Residue replacements in a minibinder against a Scleractinia hexosyltransferase

Target, a hexosyltransferase from Scleractinia (possibly a single domain): MKEYQDKYPEADLIWLEIAGDFSRGIALSTAADKFDQTALLFLCDIDLMFNSEFIDRCRMNTALGKRVYFPIVFSQFDPELTYTNKTKPDSYFTINTDAGSWTSFGYGPACLYHHDLDAVGGFDTTIKGWGWEDVDLFDKYVKHEEIEVFRAADLGVIHVYHRKTCDPNLSVHQQTMCEGSKVAGLASQKSLVKAMLSLTSTGHK

Starting minibinder: MSYDYRDIDEDIKESYTKKLSNGYELEIYTYEDDDYLKGKVKKGNKTPVRINPSLSISEEELVDFAESELK

Backbone model:
């Protein structure tokens, strides 16, 4: 937190503790309510890295009452699978087909005015557990009469790989979505096949 | 590659439309100064989604991406 704030001093970084094990939507709604209606919000999870160029694009690609910005984010694969027998790169912003993929269904990261979050009724707080609240929000904007969604691949924001654990208490549908997301984040199909063949040739049972 | 939103249609060099599922259409276009295919997902008189991909993609790839954004 402090280190990031020192690198990007123009950004407001406010730590808010949200009580309970509720939904991501409730947590983000609670945080958003601390800011007025003209505040431009960047909604993201803590596993994102972004640079000042991305923040500038949040400002340029949104318009109060007219447009919300859902970047297409590069999601890194597992570096242990990606860089088997290779030197790992020095930068989080290493973007190529071996290092990760552009997430086509990731709607968690978003730049939008607080006014425009409220204009679509905010997050659906009846969605419990993990997942779907971001898809629901995106769909609300797609269906909105006046607000446009802008989707652009943005080299200034990436999703950093971390191992995921799916909550066994999720609904079957949410559990299926969580397991699919976990698998999709492991490696490219080519890299995964290559890793499996390597294990076979080294005498893996 | 331009990541910026542009609302000036007079810079559009070419555009054409393909049908998508569920009553949506995709207007595929380029700008005078940018040859990368871009998309406007349309339904009736609205443009719910605009798409600016990060790399040169085929028409088929852009259509597939636009379909994945719908439901």
């Amino acid at each position: 937190m402090k280190e990031y704030q020192d690198k990007y001093p123009e950004a407001d970084l406010i730590w808010l503790e949200i009580a309970g094990d509720f939904s991501r939507g409730i947590a983000l709604s609670t945080a958003a309510d601390k800011f007025d209606q003209t505040a431009l919000l960047f909604l993201c999870d803590i596993d994102l890295m972004f640079n000042s160029e991305f923040i500038d694009r949040c400002r340029m690609n949104t318009a109060l009452g007219k447009r919300v910005y859902f970047p297409i984010v590069f999601s890194q694969f597992d570096p242990e699978l990606t860089y088997t027998n290779k030197t790992k790169p020095d930068s989080y912003f290493t973007i190529n087909t071996d290092a990760g993929s552009w997430t086509s269904f990731g709607y968690g990261p978003a730049c939008l005015y607080h006014h425009d979050l409220d204009a679509v009724g905010g997050f659906d707080t009846t969605i419990k557990g993990w997942g779907w609240e971001d898809v629901d929000l995106f769909d609300k904007y797609v269906k909105h009469e006046e607000i446009e969604v802008f989707r652009a691949a943005d080299l200034g924001v990436i999703h950093v790989y971390h191992r995921k654990t799916c909550d066994p208490n999720l609904s079957v549908h949410q559990q299926t979505m969580c397991e699919g997301s976990k698998v999709a984040g492991l490696a490219s199909q080519k890299s995964l096949v290559k890793a499996m063949l390597s294990l076979t040739s080294t005498g893996h049972k | 590659m331009s990541y910026d939103y542009r609302d000036i249609d007079e810079d559009i060099k070419e555009s054409y439309t393909k049908k998508l599922s569920n009553g949506y259409e995709l207007e595929i276009y380029t700008y005078e100064d940018d040859d990368y295919l871009k998309g406007k997902v349309k339904k009736g008189n609205k443009t719910p989604v605009r798409i600016n991909p990060s790399l040169s993609i085929s028409e088929e790839e852009l259509v597939d991406f636009a379909e994945s954004e719908l439901k």

All structures and outcomes below were computed, and none was measured in an assay.

Trial 1. The E69W variant's predicted engagement with the target fell sharply. In the parent sequence, E69 on the binder's helix hydrogen-bonded to target Y107, lay against Y107 and F138, and formed a salt bridge with R151. The variant could not be placed on the target with confidence. A bulky indole was presumably a poor substitute for a slender side chain with a polar tip, and the starting design remained the parent sequence.

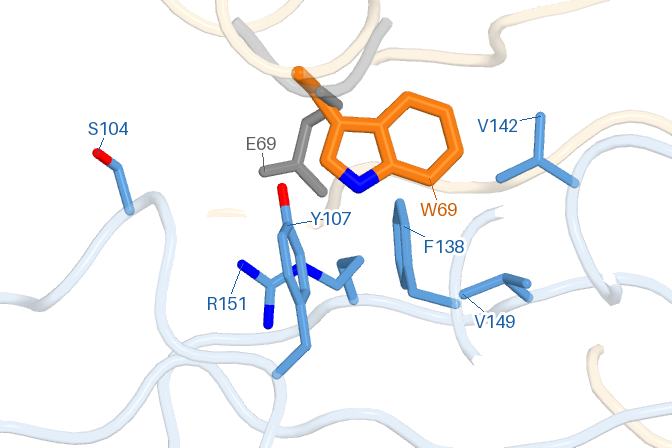
E69W, with the variant laid onto the earlier pose near target Y107, F138 and R151, showing the old side chain in gray, the new one in orange and target residues in blue. The close-ups each come from a single predicted structure, whose polar contacts are dashed; the description keeps to bonds found in a majority of the models.

Trial 2. The pair K46L and R50K, both in the binder's fourth strand, worsened predicted binding. Position 46 shifted from target E145 to K143, while K50 kept the salt bridge with target E148 and the backbone hydrogen bonds to V149 and R151. Binder T47 gained contacts with target H144 and E145, but binder P48 lost its contact with target V142 and its backbone bond to V149. The pairing between binder and target strands may have loosened at this end, although neither replacement could be blamed individually. Both were discarded.

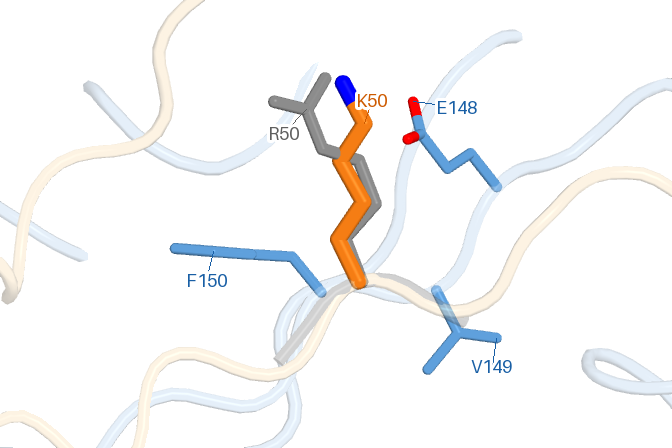
R50K beside target E148, V149 and F150.

Trial 3. Introducing Y5W and E69Q greatly lowered the binder's predicted affinity. Y5, in the N-terminal loop, had rested against target R67, E148 and F150, with a hydrogen bond to E148 and a backbone hydrogen bond to N61. Tryptophan enlarged the ring and removed the hydroxyl, while glutamine removed the charge that had faced target R151. No reliable complex emerged, and this trial alone could not separate the two effects. The parent sequence was kept.

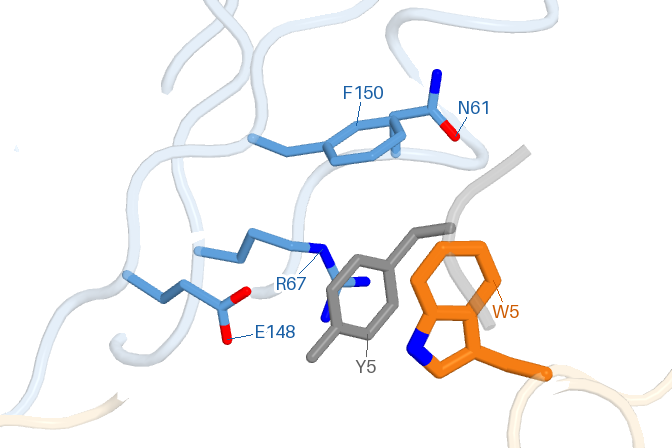
Y5W, with the variant laid onto the earlier pose near target N61, R67, E148 and F150.

Trial 4. With Y3E and N52E, modelled engagement weakened greatly. Binder Y3 had covered target R57, A153 and L155, and binder N52 had lain against target F150 and A152 while making backbone hydrogen bonds to R151 and A153. The variant's binding mode was uncertain. Placing carboxylates against these largely nonpolar surfaces may have carried a desolvation cost, and neither replacement was retained.

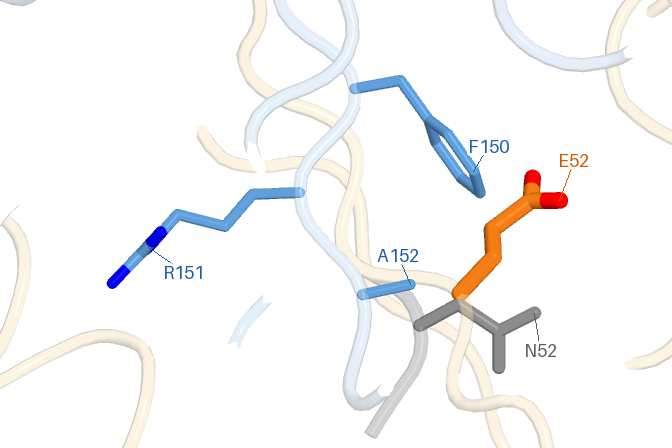
N52E near target F150, R151 and A152.

Trial 5. Combining P48L with E69I was predicted to worsen binding. L48 reproduced the proline's contact with target V142 and its backbone bond to V149, and binder K46 gained a hydrogen bond to the backbone of target E145. I69 still touched target F138 but lost the interactions with Y107 and R151. The lost contacts suggested position 69 as the source of the decline, and the pair was set aside.

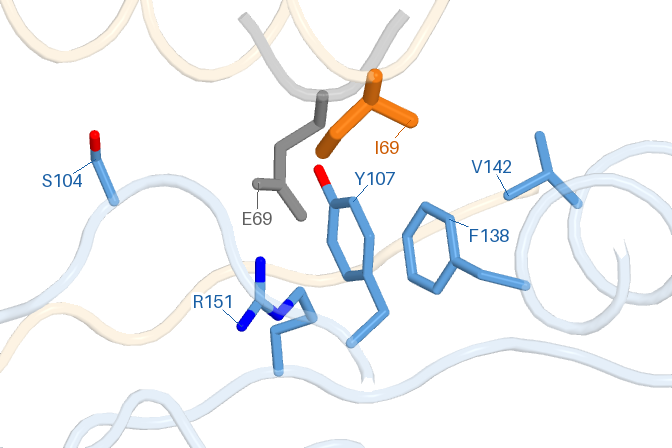
E69I in the double variant, near target Y107, F138 and R151.

Trial 6. Introducing E69I alone also lowered predicted affinity. The isoleucine again reached only target F138, without the hydrogen bond to Y107 or the salt bridge with R151. This replacement was therefore sufficient to cause a decline like that in trial 5, suggesting that nonpolar contact could not make up for the polar interactions at this site. The parent sequence was unchanged.

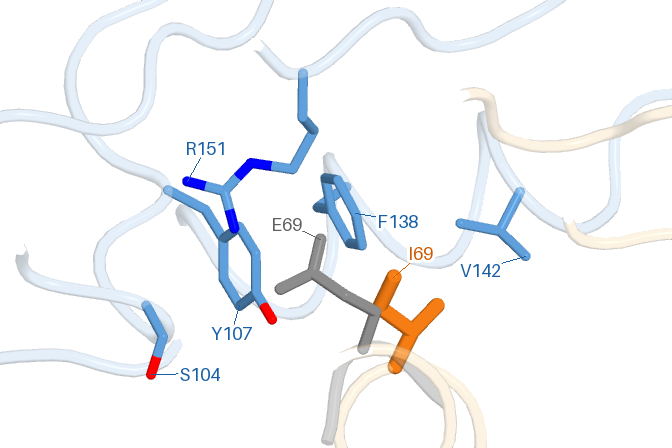
E69I as a single replacement, near target Y107, F138 and R151.

Trial 7. The variant carrying V49A and F65H was expected to engage the target far more weakly. V49, in the binder's fourth strand, had sat against target V142 and V149, and F65, on the helix, against target I72 and S104. No dependable pose was obtained. Alanine is smaller than valine and histidine more polar than phenylalanine, so either or both may have eroded the hydrophobic contact. Neither was carried forward.

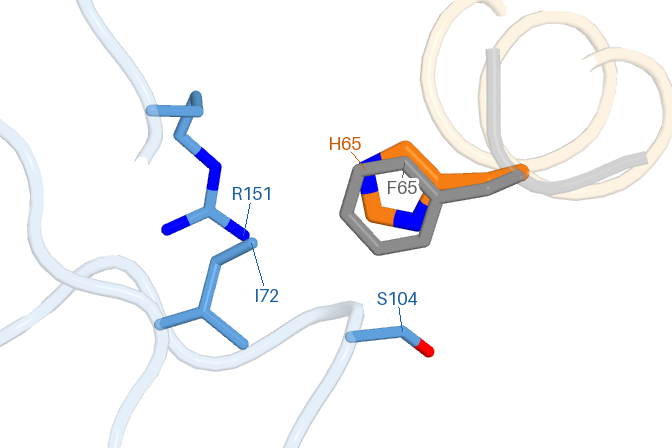
F65H, with the variant laid onto the earlier pose near target I72, S104 and R151.

Trial 8. Together, D4R and F65L worsened computed binding. Binder position 4 only grazed the target around M60, N61 and F150, whether it held aspartate or arginine. L65 made no consistent target contact, losing the phenylalanine's hold on I72 and S104, and binder E69 lost its hydrogen bond to target Y107. Leucine may have been too short to bridge the gap from the helix, though a contribution from D4R could not be excluded. The parent sequence was retained.

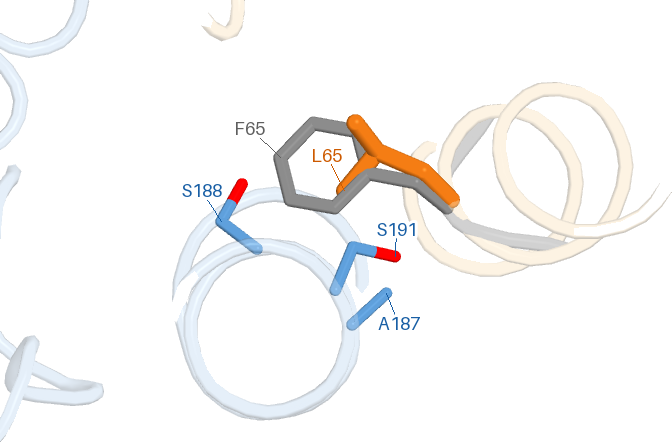
F65L, with the old binder laid onto the new pose and target A187, S188 and S191 drawn.

Trial 9. Introducing P53F and L55F raised predicted affinity. In the loop after the binder's fourth strand, P53 had only brushed target A153, and L55 had made no lasting contact. F53 now rested on target I72 and F55 on A153. The rings plausibly extended the interface over nonpolar surface that the smaller residues had left unused, although their separate contributions were not resolved. This variant became the parent sequence.

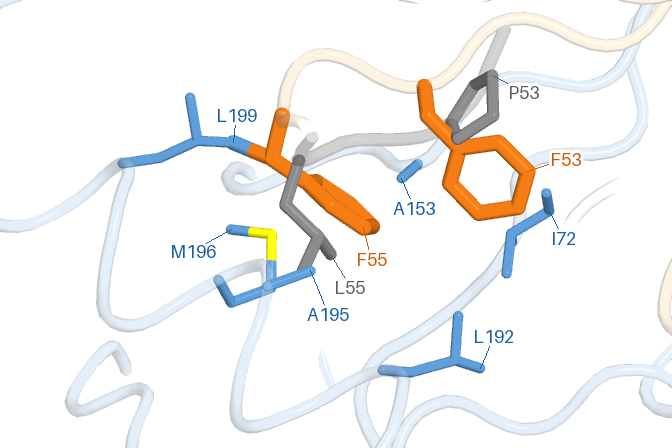
P53F and L55F, with the old binder laid onto the new pose, near target I72, A153, L192 and M196.

Trial 10. Predicted engagement strengthened with Y3T and V49I. T3 kept the contact with target R57 and the backbone hydrogen bond to N61 but no longer reached L155. I49 preserved the valine's contacts with target V142 and V149 and added F138. Its extra methylene may have filled this hydrophobic patch more completely, but the two replacements were not tested separately. Both were adopted into the parent sequence.

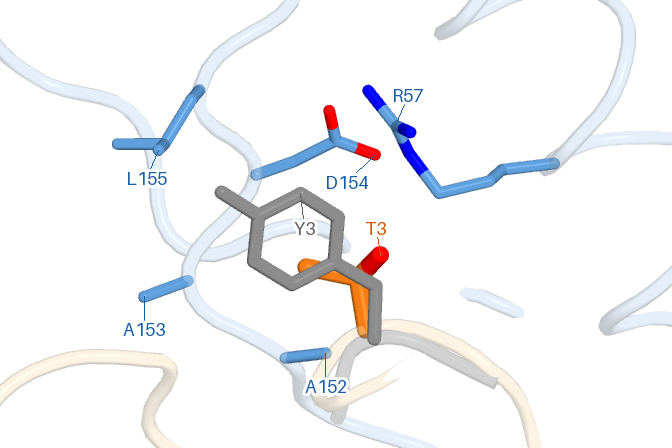
Y3T near target R57, A153, D154 and L155.

Trial 11. The combination of I49F and S54Y made modelled binding much worse. Despite its size, F49 touched only target V142 and V149 and lost F138. Y54 lay against target A152 and A153 but gave up the serine's hydrogen bond to the A153 backbone, and binder F65 picked up a contact with target S104. One or both rings may have been too bulky so close to the paired strands. The design from trial 10 remained the parent sequence.

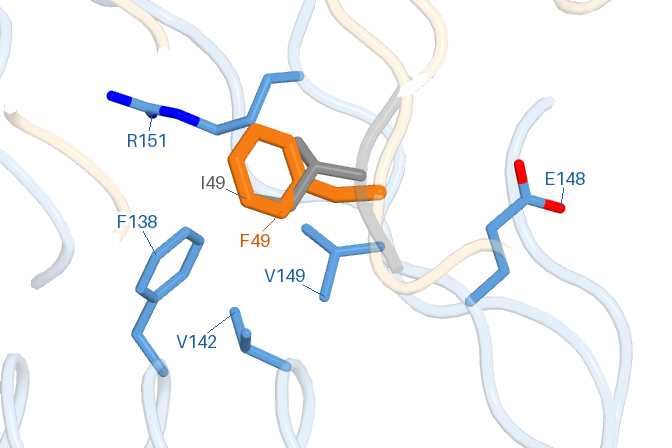
I49F among target F138, V142, V149 and R151.

Trial 12. Introducing I49V and K71R reduced predicted affinity. The return to valine removed the contact with target F138. At the binder's C-terminus, K71 had lain against target D139, whereas R71 formed a salt bridge with it and touched F105. Contacts of binder K46 and T47 with target residues 143 to 145 were rearranged, and binder P48 slipped off target V142. The result was consistent with a preference for isoleucine at position 49, although the effect of K71R was not isolated. Both replacements were dropped.

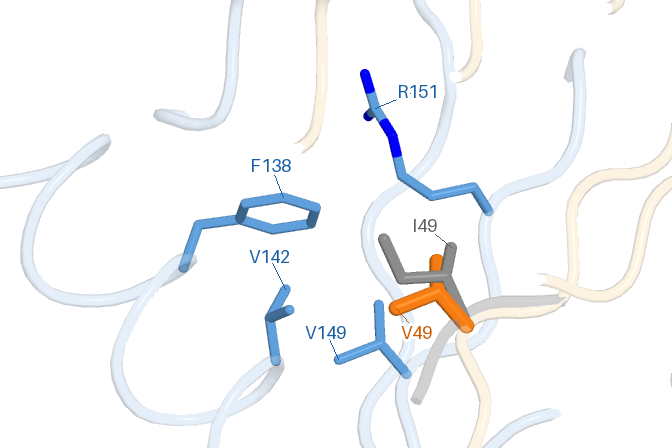
I49V among target F138, V142, V149 and R151.

Trial 13. The P48R variant's engagement with the target was predicted to increase. Arginine kept the contact with target V142 and the backbone bond to V149, and added a salt bridge with E145 and hydrogen bonds to the backbone of K143 and H144. Its guanidinium group seemed well suited to the end of this target helix, where backbone carbonyls lie near an acidic loop. Elsewhere, binder Y24 reached target V142, and binder K46 exchanged its backbone partner H144 for I147 and touched E146. Binder N52 lost contact with target A152, and binder S54 lost its hydrogen bond to target A153. P48R was carried into the parent sequence.

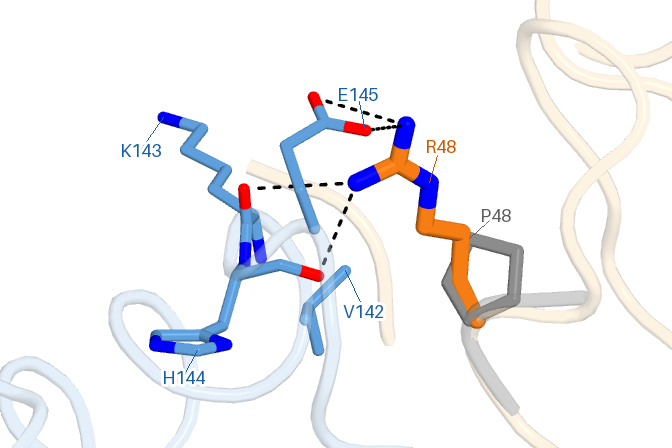
P48R beside target V142, K143, H144 and E145.

Trial 14. The pair T47S and R48L left predicted binding about the same. L48 retained target V142 and V149 but lost the arginine's bonds to K143, H144 and E145, while S47 added a hydrogen bond to target E148. Binder N52 regained target A152, but the binder's Y24 lost V142, its I49 lost F138 and its R50 lost the salt bridge with E148. The contacts did not readily explain why so many losses cost so little; the serine may have compensated, but the arginine was evidently dispensable in this combination. The parent sequence was kept.

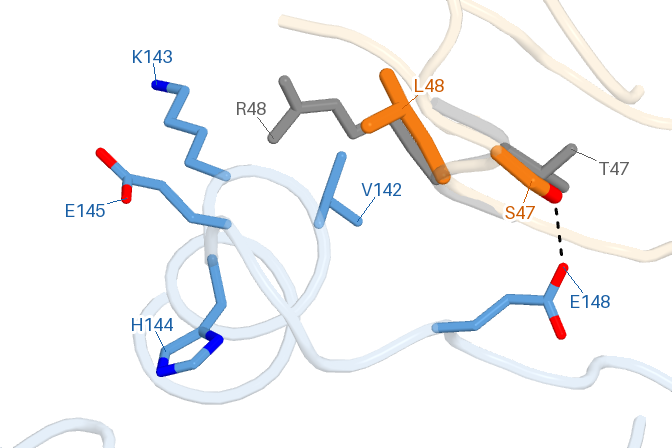
T47S and R48L near target V142, H144, E145 and E148.

Trial 15. Introducing E69Q kept predicted affinity roughly level. Glutamine preserved the interactions with target Y107 and F138, replaced the R151 salt bridge with a hydrogen bond, and added another to the backbone of S104. Binder N52 and F53 gained contacts with target A152 and A153, respectively, while binder Y24 left target V142. Hydrogen bonding thus appeared to matter more than charge at position 69. This also implicated Y5W in the outcome of trial 3, although the parent sequence had changed since then. E69 was retained.

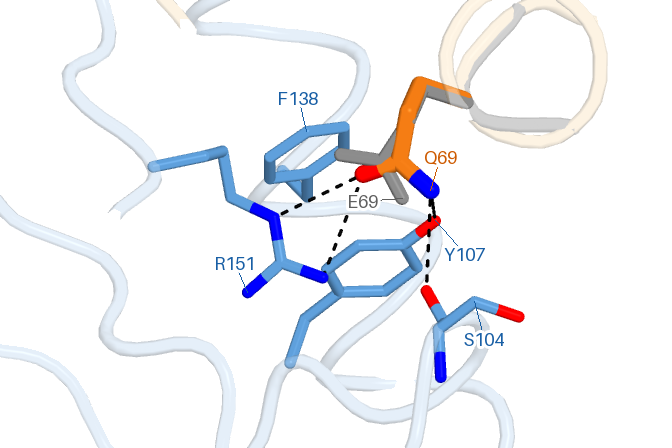
E69Q near target S104, Y107, F138 and R151.

The best design overall came from trial 13 and carried Y3T, P48R, V49I, P53F and L55F. Its predicted binding was far better than that of the starting design, and its interface was modelled with confidence.

Final minibinder: MSTDYRDIDEDIKESYTKKLSNGYELEIYTYEDDDYLKGKVKKGNKTRIRINFSFSISEEELVDFAESELK

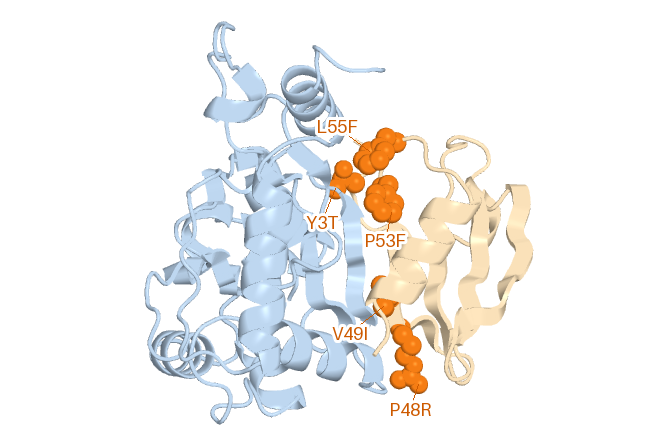
The final complex, with the target in pale blue, the binder in pale orange and the side chains that differ from the start as orange spheres.

For this target, the predictions favored a binder strand paired with the backbone of target V149, R151 and A153 through binder positions 48, 50 and 52. Along that strand, they favored isoleucine at 49 against target F138, V142 and V149, and arginine over proline at 48 near target E145, although leucine served about as well when accompanied by S47. Beside the strand, the preferred design placed phenylalanines at 53, 55 and 65 over target I72, W102, S104 and A153, and kept Y5 against target R67, E148 and F150. Position 69 called for a hydrogen-bonding glutamate or glutamine facing target Y107 and R151.

The predictions most directly disfavored isoleucine or tryptophan at binder position 69. Evidence from paired replacements only also argued against tryptophan at 5, glutamates at 3 and 52, leucine at 46 with lysine at 50, smaller or aromatic residues at 49, tyrosine at 54, and histidine or leucine at 65.